# Reading a Binder Interface on VapC, One Mutation at a Time

Let's begin with a tryptophan. It sits in a helix of our target, among other greasy side chains, with acidic residues close by. The target is Ribonuclease VapC from a Solirubrobacterales bacterium; VapC proteins are best known as the toxin half of bacterial toxin–antitoxin pairs.

A caution first: the structures and the binding effects here are all model predictions, and experiments might show something different.

Target sequence: MDAVELLSGEAPFIVDTSAWWRFSLLPGELAGLINAAIGNDRLWITPIVRMEILYSARSTSEFIALETELDGFRILRNDRAVTDAAMTAIRELAERSDGYHRVPITDALIAAAAAEHGGVAVLHHDAHFQKLAEVLAFQGIRLPGS

Starting binder sequence: MSLEEALERAEEDPEFAEMLEEYLEDFAESIREVYEEAKAETDDPEEIGRALRRHAFKLAVEYAQEYPEFPEDLQEINELLGDFLREFLEEQ

Modelled complex:
């Protein structure tokens, strides 16, 4: 499944921070599809994604404004099942070859949240999700761009 | 950029002032429409608030796509929308 197919559907999906910053840069058909998905409440985030987006705020005023908008999205919890799944996934990657476990901790937690919530798709622009999909049951969908 | 900062910039930049006026008028009109639609579907103030906040973000993305001659910093547009949305919600 590619980004056009994901965005044209009706199912919710998790947005990784890497995809979030690219929404305003999308060409043509993808621009319209993402705007419709936002309006139809299909975008979910995790506490990790929320924190990463807020980290980019350069002032208190920016932080509060961005926080207000982020409160419009549903948040998938980062509970014990998610953290346990992320730790197991990293162990399984380490068992495959030397250094294969070296993925960002935040990506591992986001992918684990997807897996623990019925395999909800993750929209991203970060190749680490392809590796994480080898050991966690979710589908990573790459948002194209340069 | 806060609404106050945007208004100060508009005093010195007529092209920005024109863009800002159009943006805020479209935003206010759209937010009121979304508010009335959400109220027709639910009595839950949290769900109404979520709908308004999602729509505010959607508008920010649309404006960044449509106005390439202005800053593409999504955070600046989101700041303007966040300030306006807080004022609207306080009036409700």
């Amino acid at each position: 499944m590619d980004a056009v197919e994901l965005l044209s559907g009706e199912a919710p999906f998790i947005v990784d921070t890497s995809a979030w910053w690219r929404f305003s840069l999308l060409p043509g058909e993808l621009a319209g599809l993402i705007n419709a998905a936002i309006g139809n409440d299909r975008l979910w985030i995790t506490p990790i994604v929320r924190m990463e987006i807020l980290y980019s705020a350069r002032s208190t005023s920016e932080f509060i404004a961005l926080e207000t908008e982020l409160d419009g999205f549903r948040i998938l919890r980062n509970d014990r099942a998610v953290t346990d799944a992320a730790m197991t996934a990293i162990r399984e990657l380490a068992e495959r070859s030397d250094g294969y476990h070296r993925v960002p901790i935040t990506d591992a937690l986001i992918a684990a949240a997807a897996a623990e919530h019925g395999g909800v798709a993750v929209l991203h622009h970060d190749a680490h999700f392809q590796k994480l999909a080898e050991v966690l049951a979710f589908q990573g969908i790459r948002l194209p761009g340069s | 950029m806060s609404l106050e900062e945007a208004l100060e910039r508009a005093e010195e930049d007529p092209e920005f002032a024109e863009m800002l006026e159009e943006y805020l008028e479209d935003f206010a009109e759209s937010i009121r429409e979304v508010y009335e639609e959400a109220k027709a579907e639910t009595d839950d103030p949290e769900e109404i608030g979520r709908a308004l906040r999602r729509h505010a973000f959607k508008l920010a993305v649309e404006y960044a796509q449509e106005y390439p001659e202005f800053p593409e910093d999504l955070q600046e547009i989101n700041e303007l929308l966040g300030d306006f949305l807080r004022e609207f919600l306080e009036e409700q």

That tryptophan is Trp20. Around it the target offers Phe23, Ile38 and Phe73, all hydrophobic. Asp41, Glu62, Glu69 and Asp71 supply negative charge, while Arg74 adds a positive one. The binder is a 92-residue minibinder that meets this surface with its third and fourth helices. Each variant below is built on the running best and judged against it.

## 1. Pro71Met

The first mutation swaps a proline in the binder's helix 4 for methionine, and the variant ranks worse. Pro71 has no lasting contact with the target, so no lost interaction accounts for the drop. The model also fails to settle on a trustworthy placement for the variant, which leaves the new contacts unreadable. Proline is unusually rigid, so its loss may disturb the binder's own shape, but that is an inference. The starting design remains the running best.

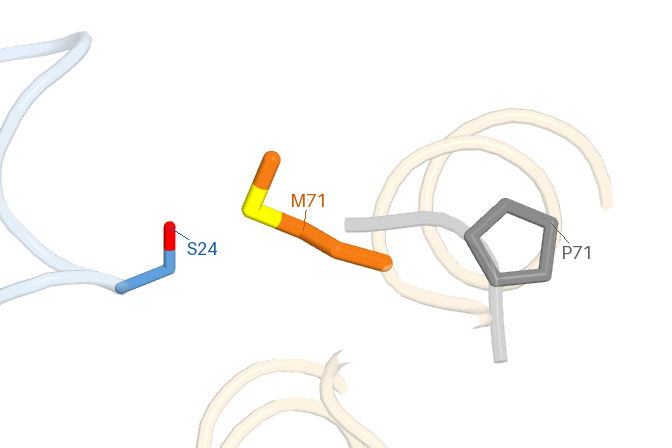
Pro71Met, with the old side chain in gray, the new one in orange and the target's Ser24 in blue; the variant is laid onto the earlier design's pose. In every panel, a dashed line is a polar contact in that particular model; some don't hold up in repeat predictions, and the text doesn't count them.

## 2. Met19Phe

Now helix 2, where methionine 19 becomes phenylalanine. This variant ranks better and becomes the running best. Neither side chain touches the target. Elsewhere, the binder's Arg54 now reaches the target's Ile38, while Arg53 loses a hydrogen bond to the backbone of Thr68 and Asn78 loses its contact with Glu69. That is a mixed balance, and it doesn't explain the gain. Met19Phe is carried forward.

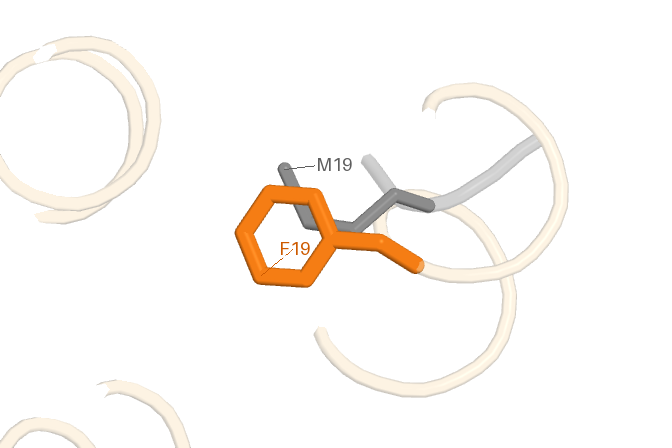
Met19Phe, with no target residue close enough to be drawn.

## 3. Lys58Arg

In helix 3, lysine 58 is replaced by arginine, and predicted affinity is lower. Lys58 lies along the target's Asn35, Ile38 and Gly39. Arg58 keeps the first two and loses Gly39. Two neighbors also lose ground: Arg54 leaves Ile38, and Glu62 leaves Asn35. The positive charge is unchanged, so the likelier culprit is arginine's bulkier head group, which may fit less well here. Lysine stays in the running best.

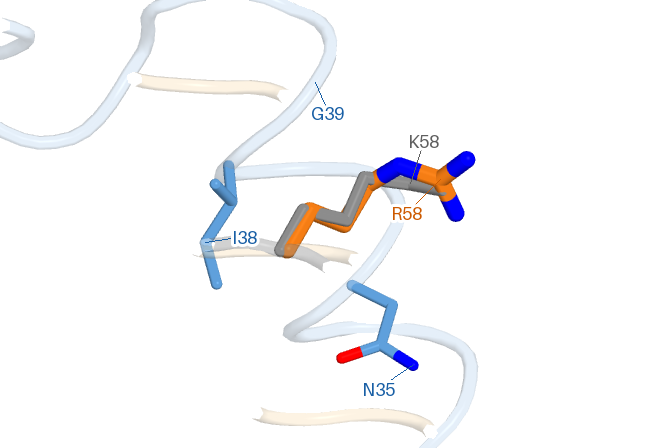
Lys58Arg beside the target's Asn35, Ile38 and Gly39.

## 4. Glu79Lys

This mutation reverses a charge in helix 4, from glutamate to lysine, and the variant ranks far worse. Glu79 hydrogen-bonds to the target's Ser61 and touches Glu62 and Ala65, despite sharing Glu62's negative charge. On paper, a lysine near Glu62 looks attractive. The model, however, gives no dependable pose for the variant, so we can't see where Lys79 goes. Losing the Ser61 hydrogen bond may contribute, but the contacts don't explain so large a fall. The running best keeps Glu79.

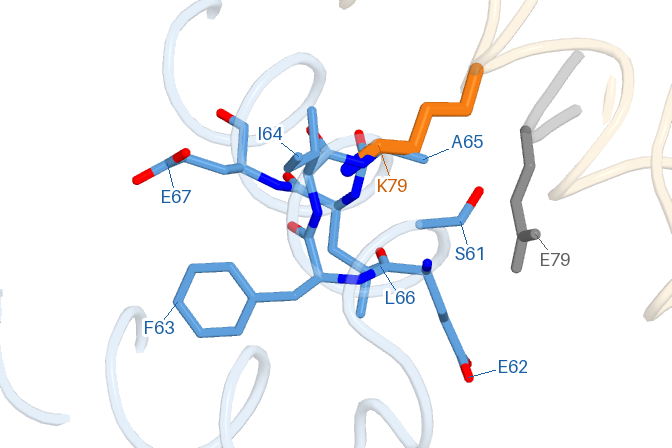
Glu79Lys near the target's Ser61, Glu62, Phe63, Ile64, Ala65, Leu66 and Glu67, with the variant laid onto the earlier design's pose.

## 5. Asn78Arg

One position back along helix 4, asparagine 78 becomes arginine. The variant ranks far better and is the new running best. Asn78 makes a hydrogen bond to the target's Glu69; Arg78 makes a salt bridge to the same residue and rests against it. The plain inference is that a positive charge suits this acidic spot better than a neutral side chain. Nearby, Arg54 picks up a hydrogen bond to the backbone of Gly72, and Glu79 now touches Ser61. Gln75 trades its hydrogen bond to Glu62 for simple contact. Asn78Arg joins Met19Phe in the running best.

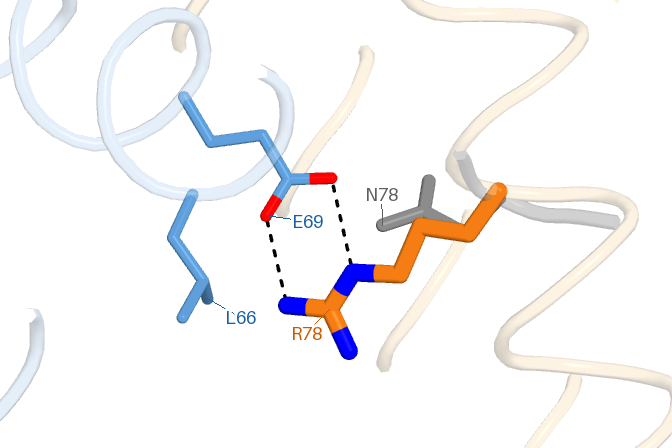
Asn78Arg beside the target's Leu66 and Glu69.

## 6. Phe57Arg

Here we return to the tryptophan. Phenylalanine 57, in helix 3, becomes arginine, and the variant is far less likely to bind, by the model. Phe57 nestles among the target's Trp20, Phe23, Ile38 and Phe73, and also touches Glu69. With arginine there, no convincing pose emerges. An arginine could in principle pair with Glu69, but most of its neighbors would be hydrophobic, a poor setting for a charge. That probably outweighs any benefit. Phe57 stays.

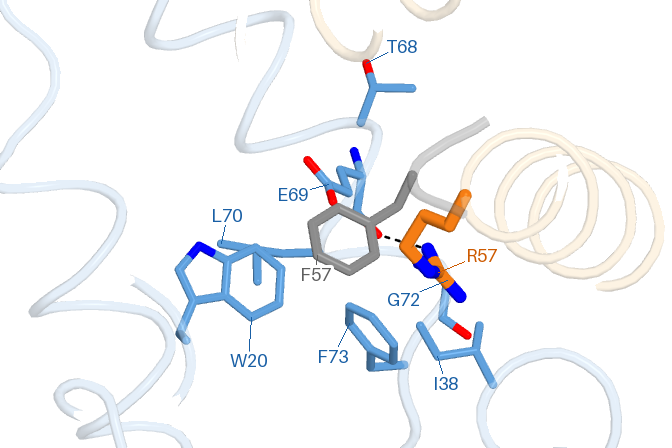
Phe57Arg among the target's Trp20, Ile38, Thr68, Glu69, Leu70, Gly72 and Phe73.

## 7. Arg50Tyr

Still in helix 3, arginine 50 gives way to tyrosine, and this variant ranks worse. Arg50 does several jobs: it forms a salt bridge with the target's Asp41, hydrogen-bonds to the backbone of Gly72, and lies against Gly72 and Arg74, even though Arg74 carries the same charge. Tyr50 touches only Asp71. An uncharged ring can't replace the salt bridge, which plausibly accounts for the loss. The running best is unchanged.

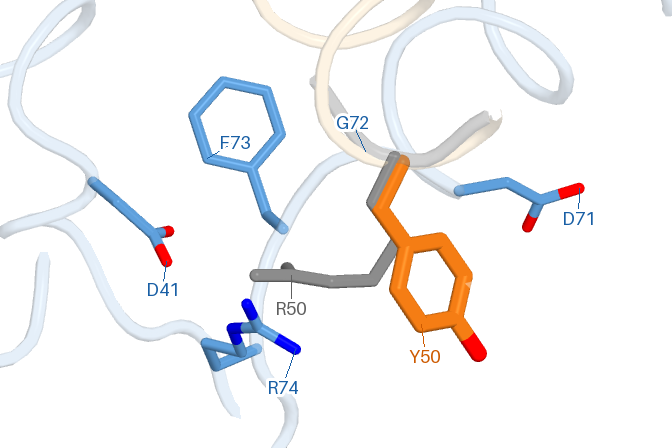
Arg50Tyr near the target's Asp41, Asp71, Gly72, Phe73 and Arg74.

## 8. Ile31Leu/Arg32Glu

Two mutations arrive together in helix 2: isoleucine 31 to leucine and arginine 32 to glutamate. The pair ranks better, and both changes enter the running best. None of the side chains involved, old or new, has a steady contact with the target. Two contacts at the interface even disappear, Gln75 with Glu62 and Arg78's packing against Glu69. The contacts therefore don't explain the improvement, and since the mutations come as a pair, we can't say which one matters.

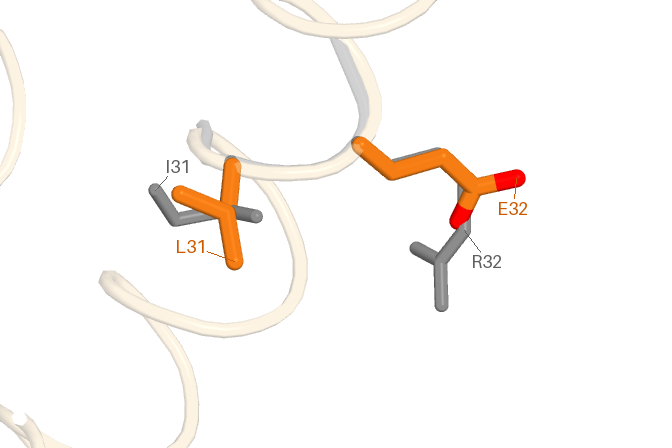
Ile31Leu/Arg32Glu, with no target residue close enough to be drawn.

## 9. Arg54Ala

Arginine 54, in helix 3, is cut back to alanine, and predicted affinity is far lower. Arg54 is a busy residue. It forms a salt bridge with the target's Asp41, hydrogen-bonds to the backbone of Gly72, and lies against Ile38, Asp41, Gly72 and Phe73. Alanine is too small and too plain to do any of this, a likely reason for the collapse. The model can't place the variant reliably, so no new contacts can be described. Arg54 remains.

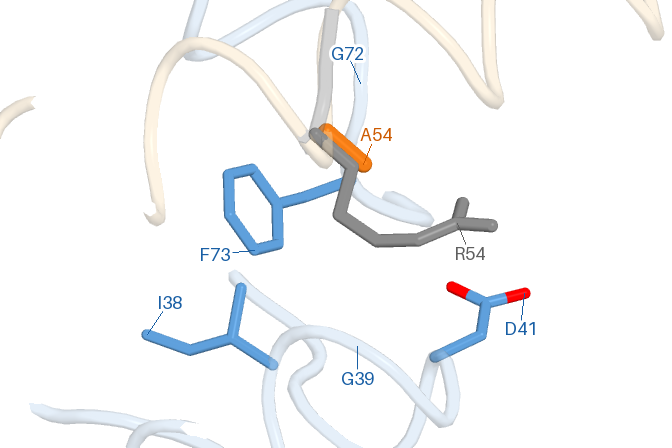
Arg54Ala near the target's Ile38, Gly39, Asp41, Gly72 and Phe73, with the variant laid onto the earlier design's pose.

## 10. Ala60Thr

Alanine 60, also in helix 3, becomes threonine, and the variant ranks far worse. Ala60 only grazes the target's Glu69, whereas Thr60 forms a hydrogen bond with it. Arg78 also gains contact with Ala65 and Leu66, and Gln75 with Glu62. Against that, Lys58 loses Gly39 and Glu79 moves away from Glu62. So a new hydrogen bond comes with a steep predicted loss. Threonine is larger than alanine and may crowd a tight spot, though the contacts alone don't settle it. Ala60 stays in the running best.

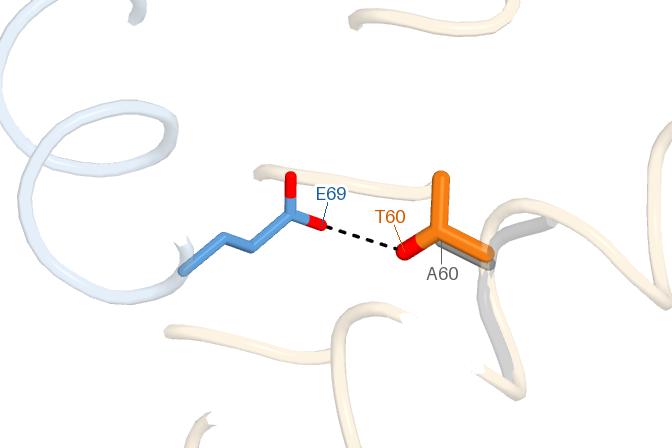
Ala60Thr beside the target's Glu69.

## 11. Phe57Arg, again

The same mutation returns, this time in a binder that also carries Ile31Leu/Arg32Glu. It again ranks far worse. Phe57 has the same neighbors as before: Trp20, Phe23, Ile38, Glu69 and Phe73 of the target. Once more, the arginine variant has no pose we can trust. The helix 2 changes don't rescue it, which fits the earlier inference that a charge is poorly suited to this greasy site. Phenylalanine holds its place.

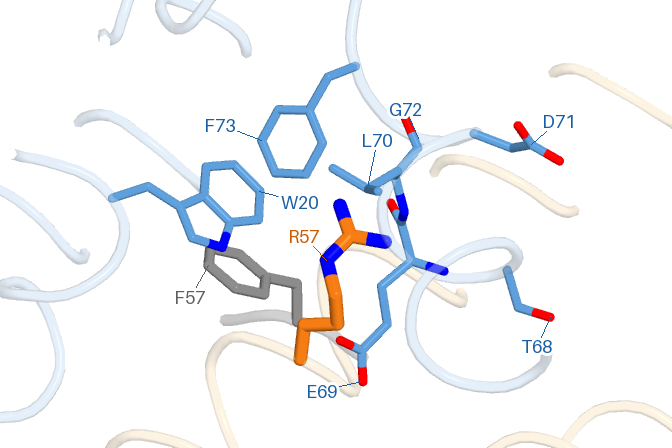
Phe57Arg near the target's Trp20, Thr68, Glu69, Leu70, Asp71, Gly72 and Phe73, with the variant laid onto the earlier design's pose.

## 12. Leu85Met

In helix 4, leucine 85 becomes methionine, and the variant is expected to reduce affinity. Both side chains make only glancing contact with the target's Thr68. Meanwhile Arg54 gains a hydrogen bond to the backbone of Ile38, and Arg78 rests against Glu69 again. These changes look helpful, if anything, so the contacts don't explain the lower rank. The running best keeps Leu85.

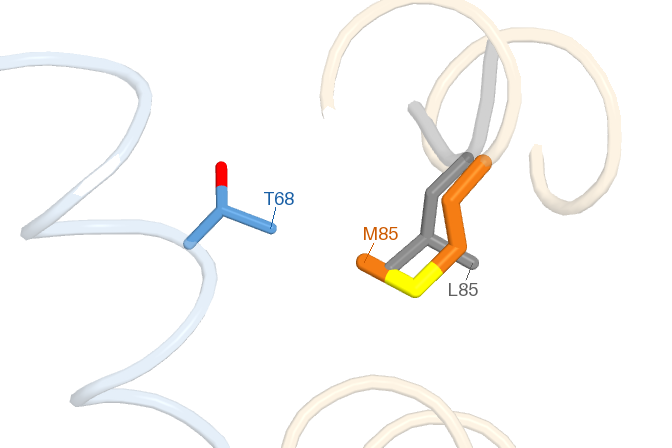
Leu85Met beside the target's Thr68.

## 13. Arg78Leu

Back to position 78, where arginine now becomes leucine. The variant ranks far worse. Arg78 holds a salt bridge with the target's Glu69. Leu78 touches Glu69 too, along with Trp21 and Leu66, but it has no charge to offer. Losing that charge pairing is the natural explanation, and the extra greasy contact doesn't make up for it in the prediction. Other contacts shift as well: Phe57 leaves Glu69, and Arg86 loses a hydrogen bond to Thr68. Arg78 stays.

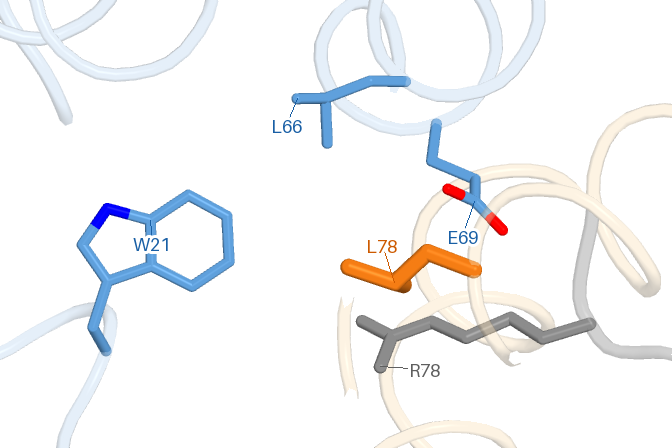
Arg78Leu near the target's Trp21, Leu66 and Glu69, with the old binder laid onto the new pose.

## 14. Arg78Lys

What if the charge stays but the side chain changes? With lysine at 78, the variant ranks worse. Lys78 keeps the salt bridge with the target's Glu69 and rests against it, while Glu79 loses contact with Ser61. Charge alone, then, doesn't match arginine in the prediction. Arginine's larger head group may suit the spot better, though the contacts show little direct evidence of that. The running best is unchanged.

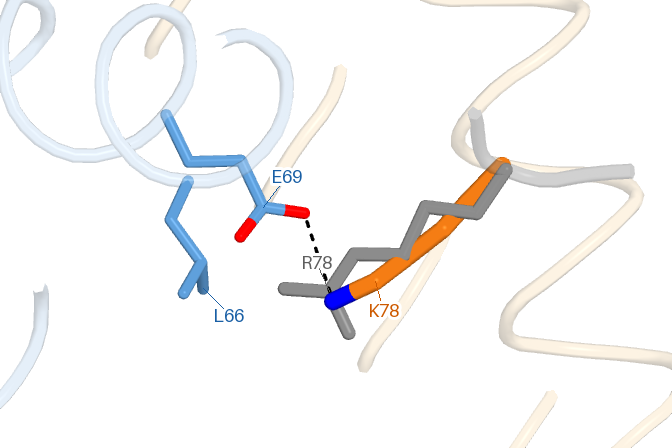
Arg78Lys beside the target's Leu66 and Glu69.

## 15. Phe57Ile

Position 57 now gets a hydrophobic replacement, isoleucine, and the variant still ranks far worse. Ile57 keeps contact with the target's Trp20, Glu69 and Phe73 but loses Phe23 and Ile38. Arg53 gains contacts with Glu69 and Gly72 and a hydrogen bond to the backbone of Thr68, while Lys58 loses Gly39. Isoleucine is smaller than phenylalanine and has no aromatic ring, so it probably fills this site less completely. Phe57 remains.

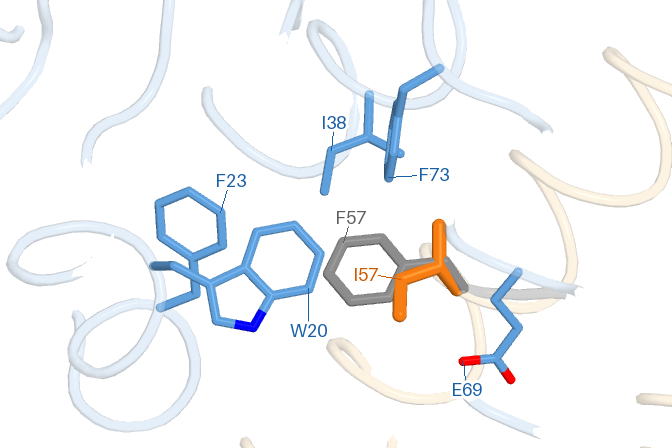
Phe57Ile among the target's Trp20, Phe23, Ile38, Glu69 and Phe73.

## 16. Arg53Gln

In helix 3, arginine 53 becomes glutamine, and the variant ranks about level with the running best. Both side chains lie against the target's Thr68 and Asp71, and Gln53 adds a hydrogen bond to the backbone of Thr68. That gain may offset the lost positive charge near Asp71. With no clear advantage, the mutation isn't carried forward.

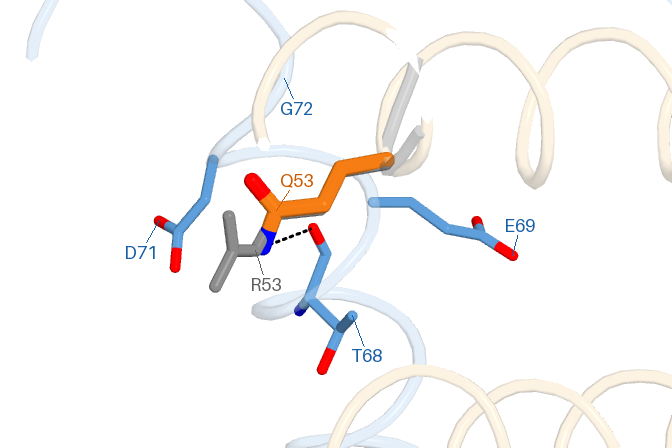
Arg53Gln near the target's Thr68, Glu69, Asp71 and Gly72.

## What this target wants from a binder

The overall best is the starting design with Met19Phe, Asn78Arg and Ile31Leu/Arg32Glu. By the model, it ranks far better than the start.

Final binder sequence: MSLEEALERAEEDPEFAEFLEEYLEDFAESLEEVYEEAKAETDDPEEIGRALRRHAFKLAVEYAQEYPEFPEDLQEIRELLGDFLREFLEEQ

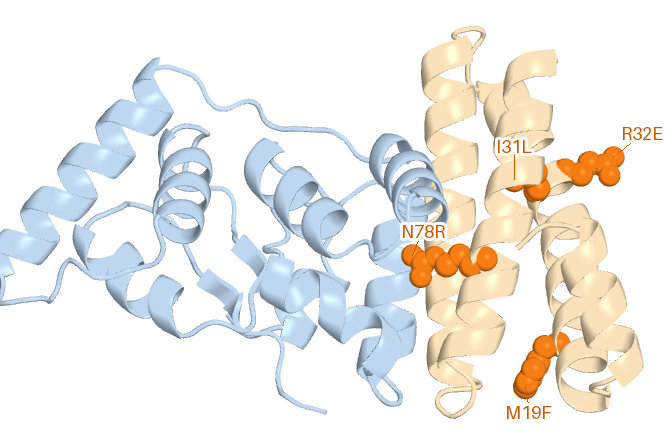
The whole final complex, with the target in pale blue, the binder in pale orange and the side chains that differ from the start as orange spheres.

The predictions favor a large aromatic at position 57, set among the target's Trp20, Phe23, Ile38 and Phe73. Arginine fails there twice, and isoleucine falls far short too. Beside it, they favor arginine at 54 and 50, where both reach Asp41 and the backbone of Gly72. Alanine at 54 and tyrosine at 50 each cost predicted affinity, the first far more.

At 78, facing Glu69, arginine ranks above asparagine, lysine and leucine, so both the positive charge and the particular side chain seem to matter. Lysine is preferred to arginine at 58, near Asn35, Ile38 and Gly39. Glutamate is strongly preferred to lysine at 79, beside Ser61, even with Glu62 nearby. Position 53 is more forgiving, since arginine and glutamine rank alike.

What should a designer avoid? On these predictions, a charge in the greasy site around Trp20, the loss of the arginines that reach Asp41, and added bulk at position 60, even when it brings a hydrogen bond. Positions with little or no target contact deserve care as well: changes at 71 and 85 lower the rank, while Met19Phe and the helix 2 pair raise it, for reasons the contacts don't reveal and, for the pair, without showing which mutation helps.